User: The target is a DUF4265 domain-containing protein.

Target sequence: MSNSKIVFTFSDINGDRHIENLWASQNGTCFRIENIPFFTPGIAYGDIVSVKEINGVLHFEQLIEPSGHSTVQMVFREEEDIIPSMKELEQMGCAWEASSSNKLIALNIPYDVQYAMVLNYLENGDEELKWTFREACMNHN

Starting binder: MKFRELTKEFFKFIKKDIAKFFKVDEKTAGLILNMFGEDFDEEDLEELVEYYEENSDSSSPNSTVVSFFSFRRRLRRLLRKRR

Modelled complex:
């Protein structure tokens, strides 16, 4: 809670740059990511990263040590499907965060959860048009 | 250069259909679209535009978005094979 914020930059499909702030706790000279990214690719909860401080603001510099977790970013068609679906994913071992819009969901798949089982569930919901998703950070084998 | 301009127009068009499908404003639809577009190279984008034009019914926002998500599903599977 008294952690630092780190600025991450990502590009959109048109090449325009955007930012996302992620919470992190200090880990020596590096930082551990403490929330699940909604937009940033290639980063997962628990990752160890380095930063560059510019005018008192911490900016992401480099991934130092991956946590082994994977990140999936989801958009739901209907808000009423969110809670039941997230309960299913929690039963599989996943964690999640909701955005302020309530339709954007950030999903964490811990390293010790069977990725194929989660992926099968995600693909089924996508085929039923309940959501679409992106495999933003794939650390599982 | 002309391919780049057509790509920008295509994504502007899809954004409006995404907004209608998810019942969100165009700003939010733009964020949704941006989540899914960054892995494309130029060849992928050209294929996407052709696929969309061949498989879309421009008179039906639901059909347009369903075609887009079907293509997204194909692309997602293709990207897994590249890994």
């Amino acid at each position: 809670m008294s952690n630092s914020k780190i600025v991450f930059t990502f590009s959109d499909i048109n090449g325009d740059r955007h930012i996302e702030n992620l919470w992190a706790s200090q880990n020596g000279t590096c930082f551990r990511i403490e929330n699940i990214p909604f937009f940033t690719p290639g980063i997962a909860y628990g990752d160890i990263v380095s930063v560059k401080e510019i005018n008192g603001v911490l900016h992401f510099e480099q991934l130092i040590e991956p946590s082994g977790h994977s990140t999936v970013q989801m958009v739901f068609r209907e808000e009423e499907d969110i809670i039941p679906s997230m309960k299913e994913l929690e039963q599989m071992g996943c964690a999640w965060e909701a955005s302020s819009s309530n339709k954007l969901i950030a999903l964490n798949i811990p390293y010790d959860v069977q990725y194929a089982m989660v992926l099968n569930y995600l693909e089924n919901g996508d085929e039923e048009l309940k959501w679409t998703f992106r495999e933003a950070c794939m650390n599982h084998n | 250069m002309k391919f780049r301009e057509l790509t920008k127009e295509f994504f502007k068009f899809i954004k409006k259909d995404i907004a209608k499908f998810f019942k969100v404003d165009e700003k939010t639809a733009g964020l949704i679209l941006n989540m899914f577009g960054e892995d494309f190279d130029e060849e992928d984008l050209e294929e996407l535009v052709e696929y969309y034009e061949e498989n879309s019914d421009s008179s039906s926002p639901n059909s347009t978005v369903v075609s887009f998500f079907s293509f997204r599903r194909r692309l997602r599977r293709l990207l897994r094979k590249r890994r």

Advisor: All structures and binding effects discussed here are inferred by computation, not observed in experiments.

User: The first round is N34Q, in the binder's helix 2, where Asn34 rests against the target's Asp12. What happens?

Advisor: Predicted affinity is about the same, so the starting design remains the baseline. Gln34 keeps that contact, reaches the target's Phe10 and hydrogen-bonds to its His18, but the extra reach brings no evident benefit.

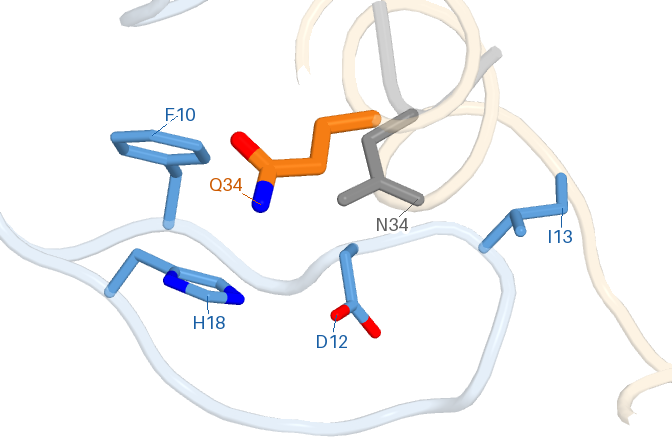
N34Q, with the old side chain gray, the new one orange, and target residues Phe10, Asp12, Ile13 and His18 blue. These views use one predicted model apiece and draw its polar contacts as dashes; some don't hold up in repeat predictions, and the text doesn't count them.

User: What about I32G, N34Y and G37Y in helix 2? Ile32 meets the target's Val75, Asn34 its Asp12, and Gly37 grazes its Ile13.

Advisor: Predicted binding is far weaker, and no reliable pose emerges. Lost hydrophobic packing or crowding by the tyrosines could be responsible, but their effects can't be separated.

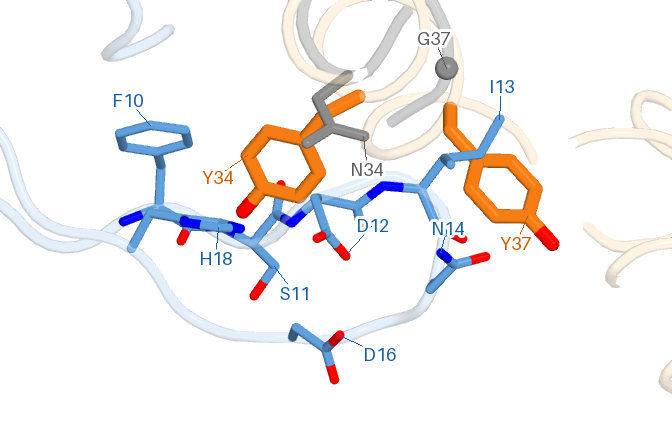
N34Y and G37Y overlaid on the baseline pose, near target Phe10, Asp12, Ile13 and His18.

User: And N34V with R73K and R80E in helix 4? Asn34 touches the target's Asp12, while Arg73 forms a salt bridge with its Asp126, and Arg80 with its Glu123 and Glu135.

Advisor: This variant is expected to be a weaker binder, and its placement is uncertain. Glu80 may repel the target's glutamates, though the other mutations could contribute.

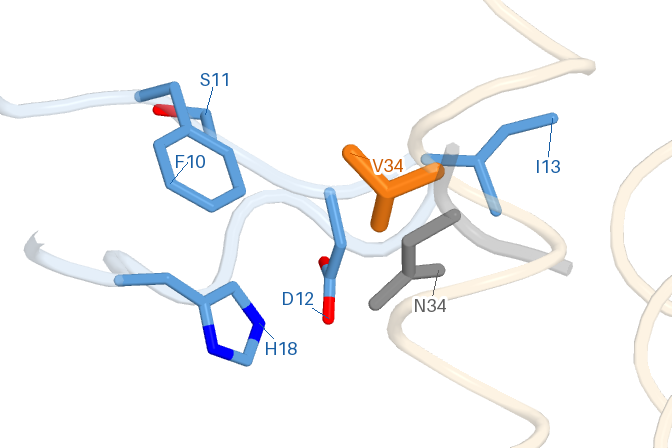
N34V beside target Phe10, Asp12, Ile13 and His18.

User: F36P replaces a helix 2 ring that lies against the target's Thr132 and Arg134. Does it matter?

Advisor: Predicted affinity hardly moves. Pro36 makes no lasting contact, and the backbone hydrogen bond to target Arg134 passes from binder Met35 to Asn34. That rearrangement may compensate for the missing ring.

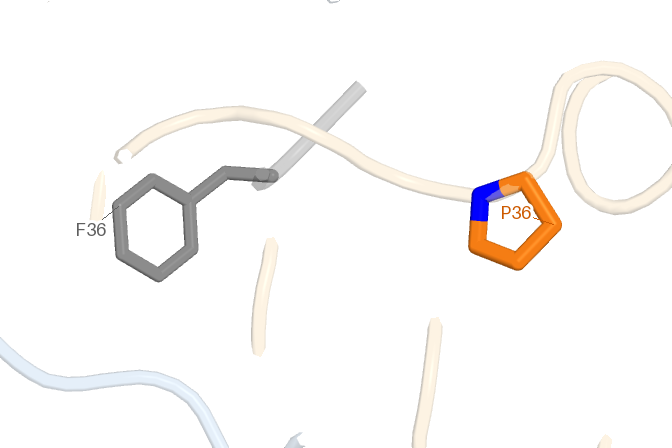
F36P, with the earlier binder overlaid on the new pose.

User: What does R80K do? Arg80 leans on the target's Leu119 and pairs with its Glu123 and Glu135.

Advisor: It leaves predicted binding about level. Lys80 retains only the bridge to Glu135, suggesting that a positive charge here may be enough.

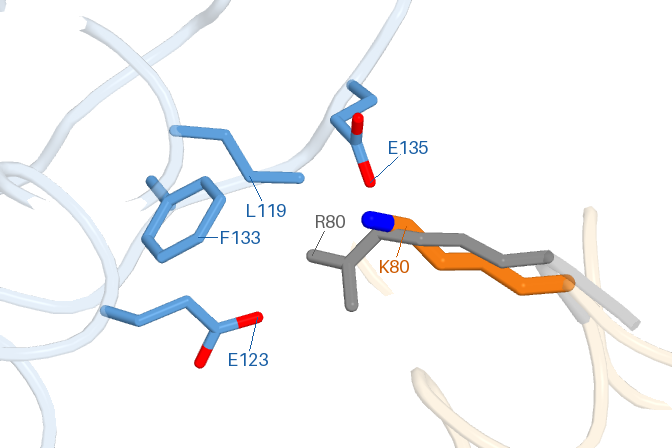
R80K among target Leu119, Glu123, Phe133 and Glu135.

User: And K8I in helix 1, where Lys8 has no consistent partner on the target?

Advisor: Predicted affinity is similar. Ile8 only brushes the target's Asn14, probably too lightly to matter.

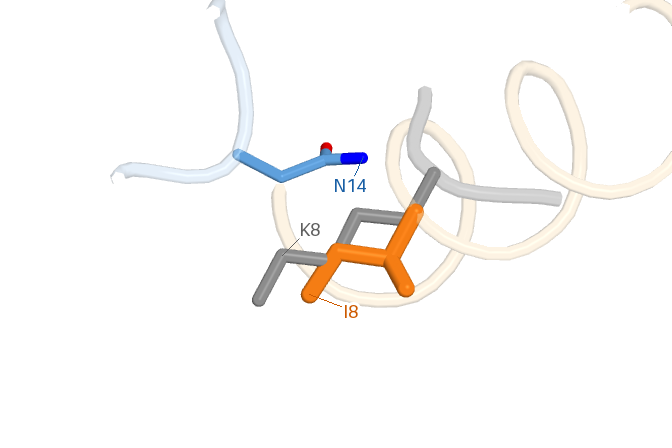
K8I next to target Asn14.

User: How about F11K, F21Y and K81A? In helix 1, Phe11 contacts the target's Ile13 and Phe21 its Arg77. Lys81, in helix 4, has no regular contact.

Advisor: Predicted binding is essentially unchanged. Lys11 and Tyr21 keep the same partners, and Ala81 stays uninvolved. Binder Met35 loses touch with target Gln73, and binder Arg72 loses its hydrogen bond to target Phe133, with no apparent net cost.

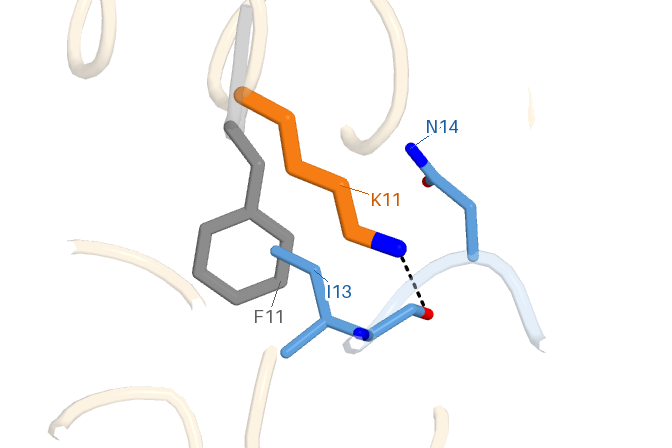
F11K beside target Ile13 and Asn14.

User: R72D changes that helix 4 arginine, which in the baseline hydrogen-bonds to the backbone of target Phe133. What follows?

Advisor: Predicted affinity is lower, with no dependable pose. The previous round loses this bond without penalty, so the likelier cause is a negative charge placed near the target's acidic patch.

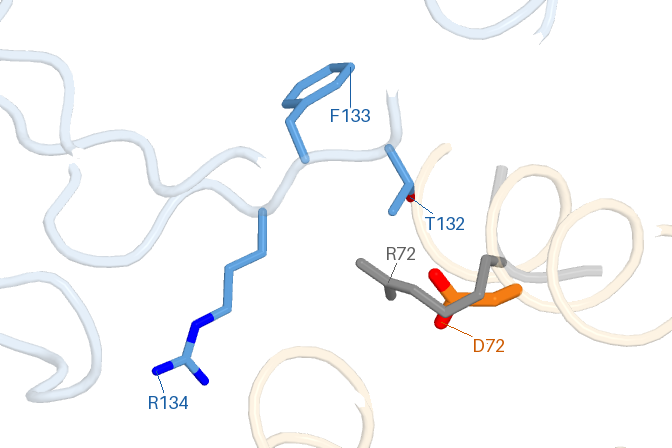
R72D near target Thr132, Phe133 and Arg134.

User: Consider F36L, R76Y and R80Y. Phe36 touches target Thr132 and Arg134. In helix 4, Arg76 pairs with target Glu123 and Asp126, and Arg80 with target Glu123 and Glu135.

Advisor: The combination is expected to be a weaker binder, and its contacts can't be assigned. Tyrosines cannot form those salt bridges, a plausible explanation, although no mutation is isolated.

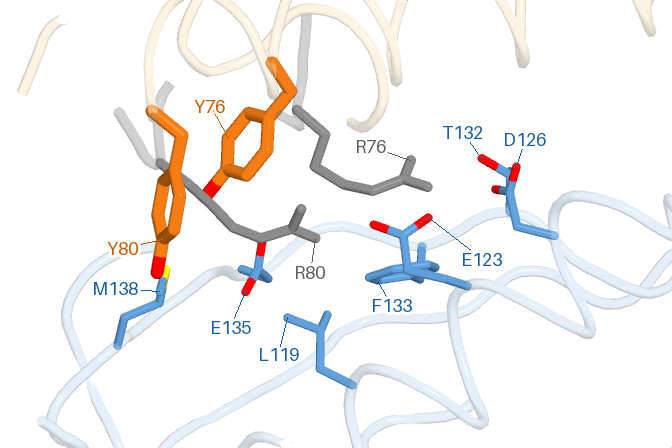
R76Y and R80Y overlaid on the baseline pose, near target Leu119, Glu123, Asp126 and Glu135.

User: What about M35L? In helix 2, Met35 sits against the target's Phe39, Gln73 and Val75, and its backbone hydrogen-bonds to target Arg134.

Advisor: Predicted binding is comparable, so the baseline is still the starting design. Leu35 keeps only Gln73. Elsewhere, binder Lys8 reaches target Asn14 and binder Arg77 pairs with target Glu123, perhaps offsetting the losses.

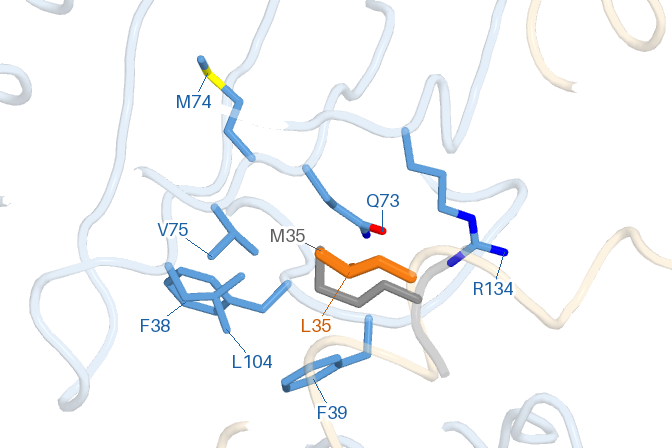
M35L among target Phe39, Gln73, Val75 and Arg134.

User: And F69I in helix 4, where Phe69 rests on the target's Thr132?

Advisor: Predicted affinity is higher, and F69I enters the baseline. Ile69 makes only glancing contact with the target's Asp126, Leu129 and Thr132. A smaller side chain might let the helix settle more easily, but the contacts don't explain the gain.

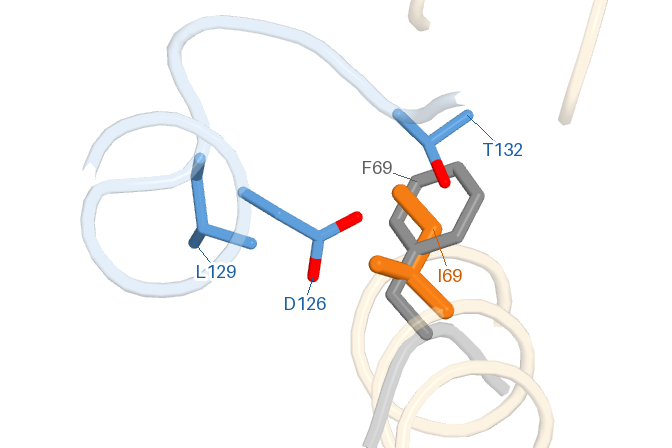
F69I beside target Asp126, Leu129 and Thr132.

User: What of K23R, V24I and G37V? In the loop after helix 1, Lys23 pairs with the target's Glu78 and Val24 skims its Lys103. Gly37 just reaches target Ile13.

Advisor: This design is expected to be a stronger binder, and all three carry forward. Arg23 keeps the salt bridge despite approaching the positive Lys103, which Ile24 still skims. Val37 has no persistent contact, while binder Leu31 gains one with target His18. Which mutation helps is unclear.

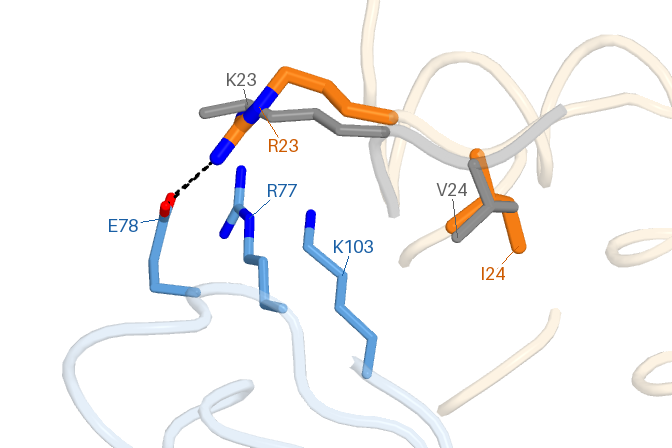
K23R and V24I near target Arg77, Glu78 and Lys103.

User: How does N34Y fare alone? Asn34 now touches the target's Asp12 and hydrogen-bonds to its Ile13 backbone.

Advisor: Predicted binding is weaker, so Asn34 stays. Tyr34 lies along the target's Phe10, Ser11 and Asp12, and binder Val37 meets Ile13, but the hydrogen bond disappears. Since glutamine is tolerated earlier, this site may suit an amide better than a bulky ring.

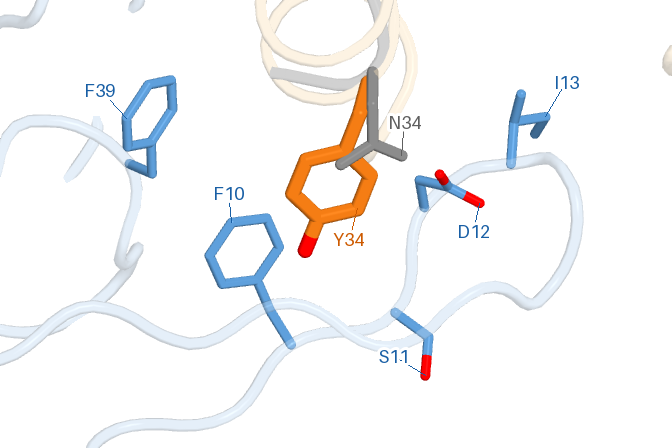
N34Y among target Phe10, Ser11, Asp12 and Ile13.

User: And R4H, F11Y and R83K? In helix 1, Arg4 grazes the target's Ile13 and Phe11 presses against it. The terminal Arg83 touches target Met138.

Advisor: There is little change in predicted affinity, and the baseline stands. Tyr11 keeps Ile13, while His4 and Lys83 lose their contacts, which appear dispensable.

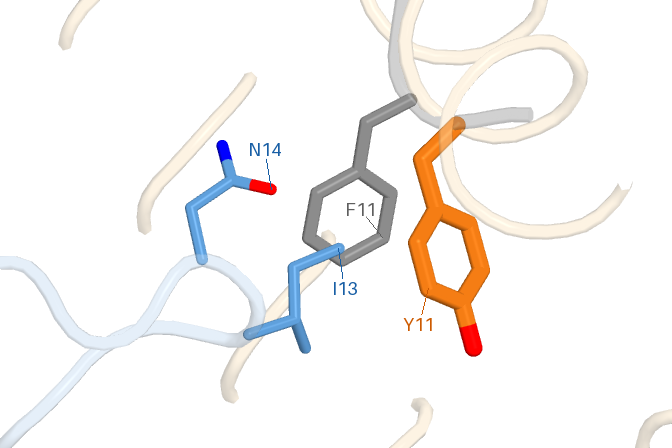
F11Y beside target Ile13 and Asn14.

User: What happens with L31Q, M35S and R73K? In helix 2, Leu31 contacts target Phe10, His18 and Phe39, and Met35 contacts target Phe39, Gln73 and Arg134. Arg73 engages target Asp126 and Glu127.

Advisor: Predicted affinity is much lower, with no trustworthy pose. Glutamine and serine probably cover the target's aromatic patch poorly, and lysine may not reproduce arginine's interactions. Their individual shares are unknown.

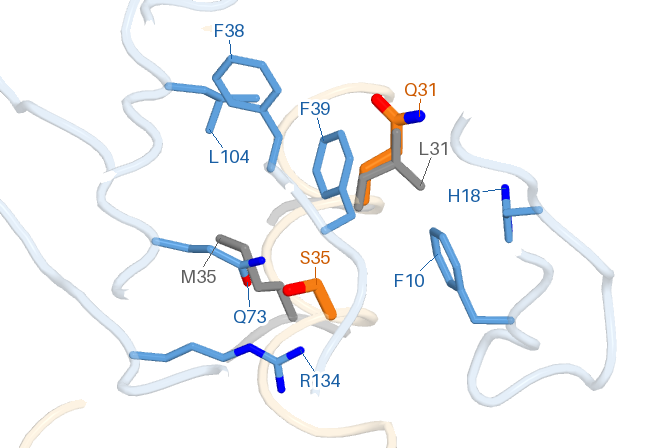
M35S and L31Q near target Phe10, His18, Phe39 and Gln73.

User: And R73P by itself? Arg73 lies against target Asp126 and Glu127, holding Asp126 through both a salt bridge and a hydrogen bond to its backbone.

Advisor: It is expected to be a far weaker binder, and it can't be placed reliably. Proline removes the charge and may also distort helix 4, so the loss could reflect both chemistry and shape.

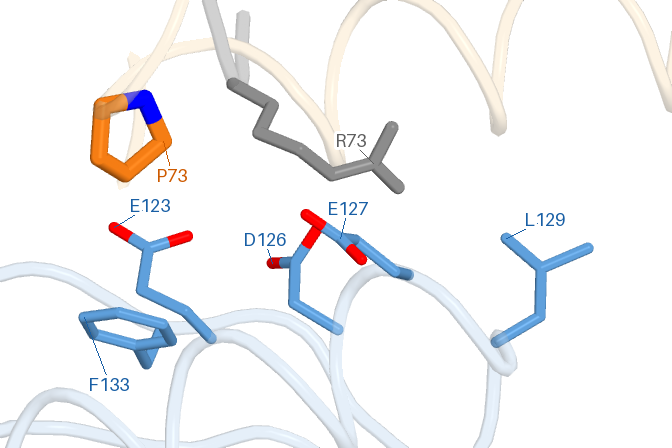
R73P overlaid on the baseline pose, near target Glu123, Asp126 and Glu127.

User: What about F3Y in helix 1, where Phe3 makes no sustained target contact?

Advisor: Predicted binding stays about the same. Tyr3 also sits apart from the target, so its hydroxyl presumably finds no partner there.

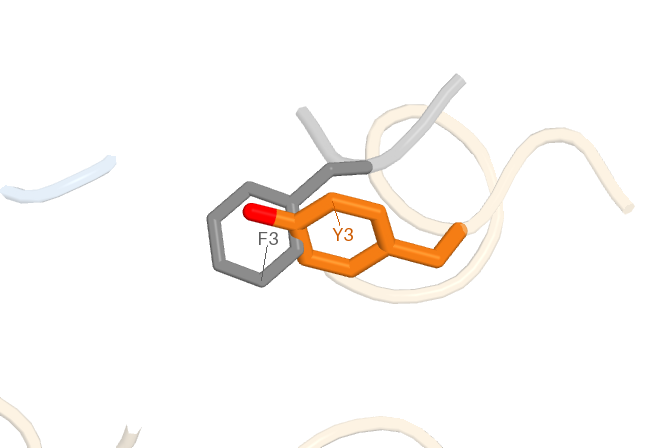
F3Y, with the earlier binder overlaid on the new pose.

User: How do F22K, R23F and R73E fare? Phe22, in helix 1, nestles against the target's Val75, Phe76 and Arg77, with a backbone hydrogen bond to its Lys103. Arg23 pairs with target Glu78, and Arg73 with target Asp126.

Advisor: Predicted binding is much weaker, the pose is unresolved, and the baseline holds. Any of the three could hurt: Lys22 trades a packed ring for a charge, Phe23 cannot form a salt bridge, and Glu73 would face acidic residues.

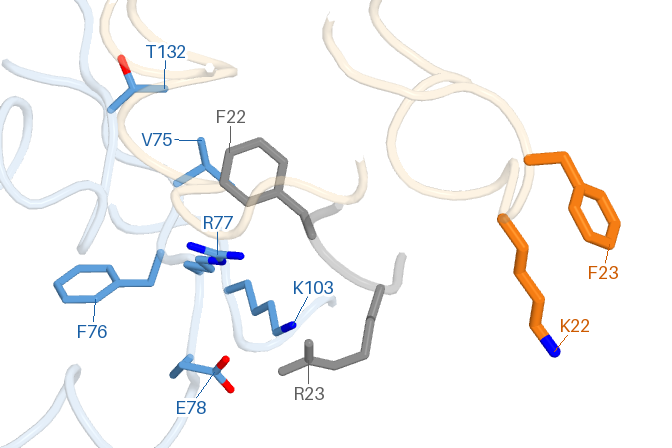
F22K and R23F overlaid on the baseline pose, near target Val75, Phe76, Arg77, Glu78 and Lys103.

User: And F10V, F21Y and F36L? The binder's Phe10, in helix 1, has no stable target contact. Phe21 touches target Arg77, and Phe36 now meets target Val75 and Thr132.

Advisor: Predicted affinity is higher, and all three join the baseline. Val10 stays off the interface, and Leu36 keeps Thr132. Tyr21 adds side-chain and backbone hydrogen bonds to target Arg77, although binder Arg23 now brings a like charge near that residue. The bonds may help, but F21Y also appears in an earlier neutral round, so it can't take sole credit.

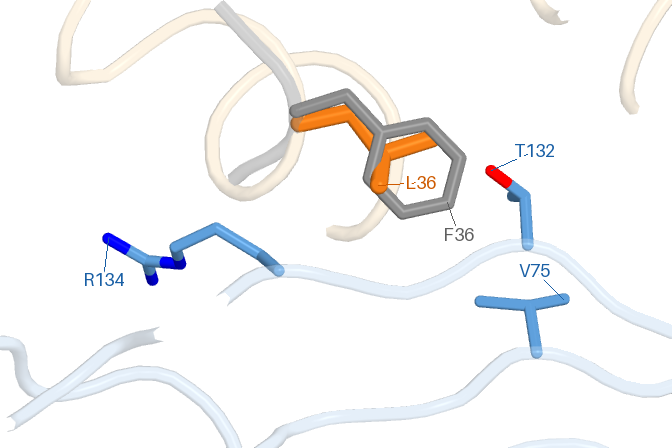
F36L beside target Val75, Thr132 and Arg134.

User: Which design comes out best overall?

Advisor: The current baseline, carrying F10V, F21Y, K23R, V24I, F36L, G37V and F69I. Its predicted binding is far stronger than the starting design's, and its interface is modelled with confidence.

Final binder: MKFRELTKEVFKFIKKDIAKYFRIDEKTAGLILNMLVEDFDEEDLEELVEYYEENSDSSSPNSTVVSFISFRRRLRRLLRKRR

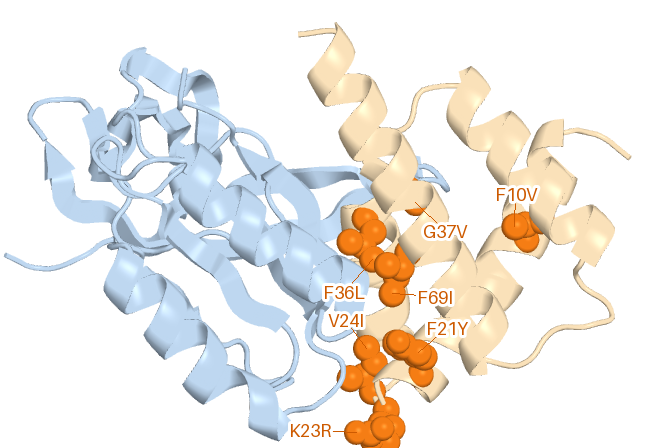
The whole final complex, with the target pale blue, the binder pale orange, and side chains that differ from the start as orange spheres.

User: So what does this target want from a binder?

Advisor: The predictions favor a positive face on helix 4. Binder Arg73, Arg76, Arg77 and Arg80 meet the target's acidic Glu123, Asp126, Glu127 and Glu135, while binder Arg72 hydrogen-bonds alongside. Lysine is tolerated at 80, and isoleucine is preferred to phenylalanine at 69, the only gain traced to a single mutation.

They also favor hydrophobic cover, with binder Phe22 and Ile32 on target Val75, binder Leu31 on target Phe10 and Phe39, and methionine or leucine at 35. An amide suits binder position 34, and Tyr21 and Arg23 offer polar partners for the target's Arg77 and Glu78. Binder position 36 need not be aromatic.

They disfavor aspartate at 72, proline at 73 and tyrosine at 34. Combined mutations also argue, less directly, against removing other positive charges that face the acidic patch, or making 22, 31 or 32 polar or tiny.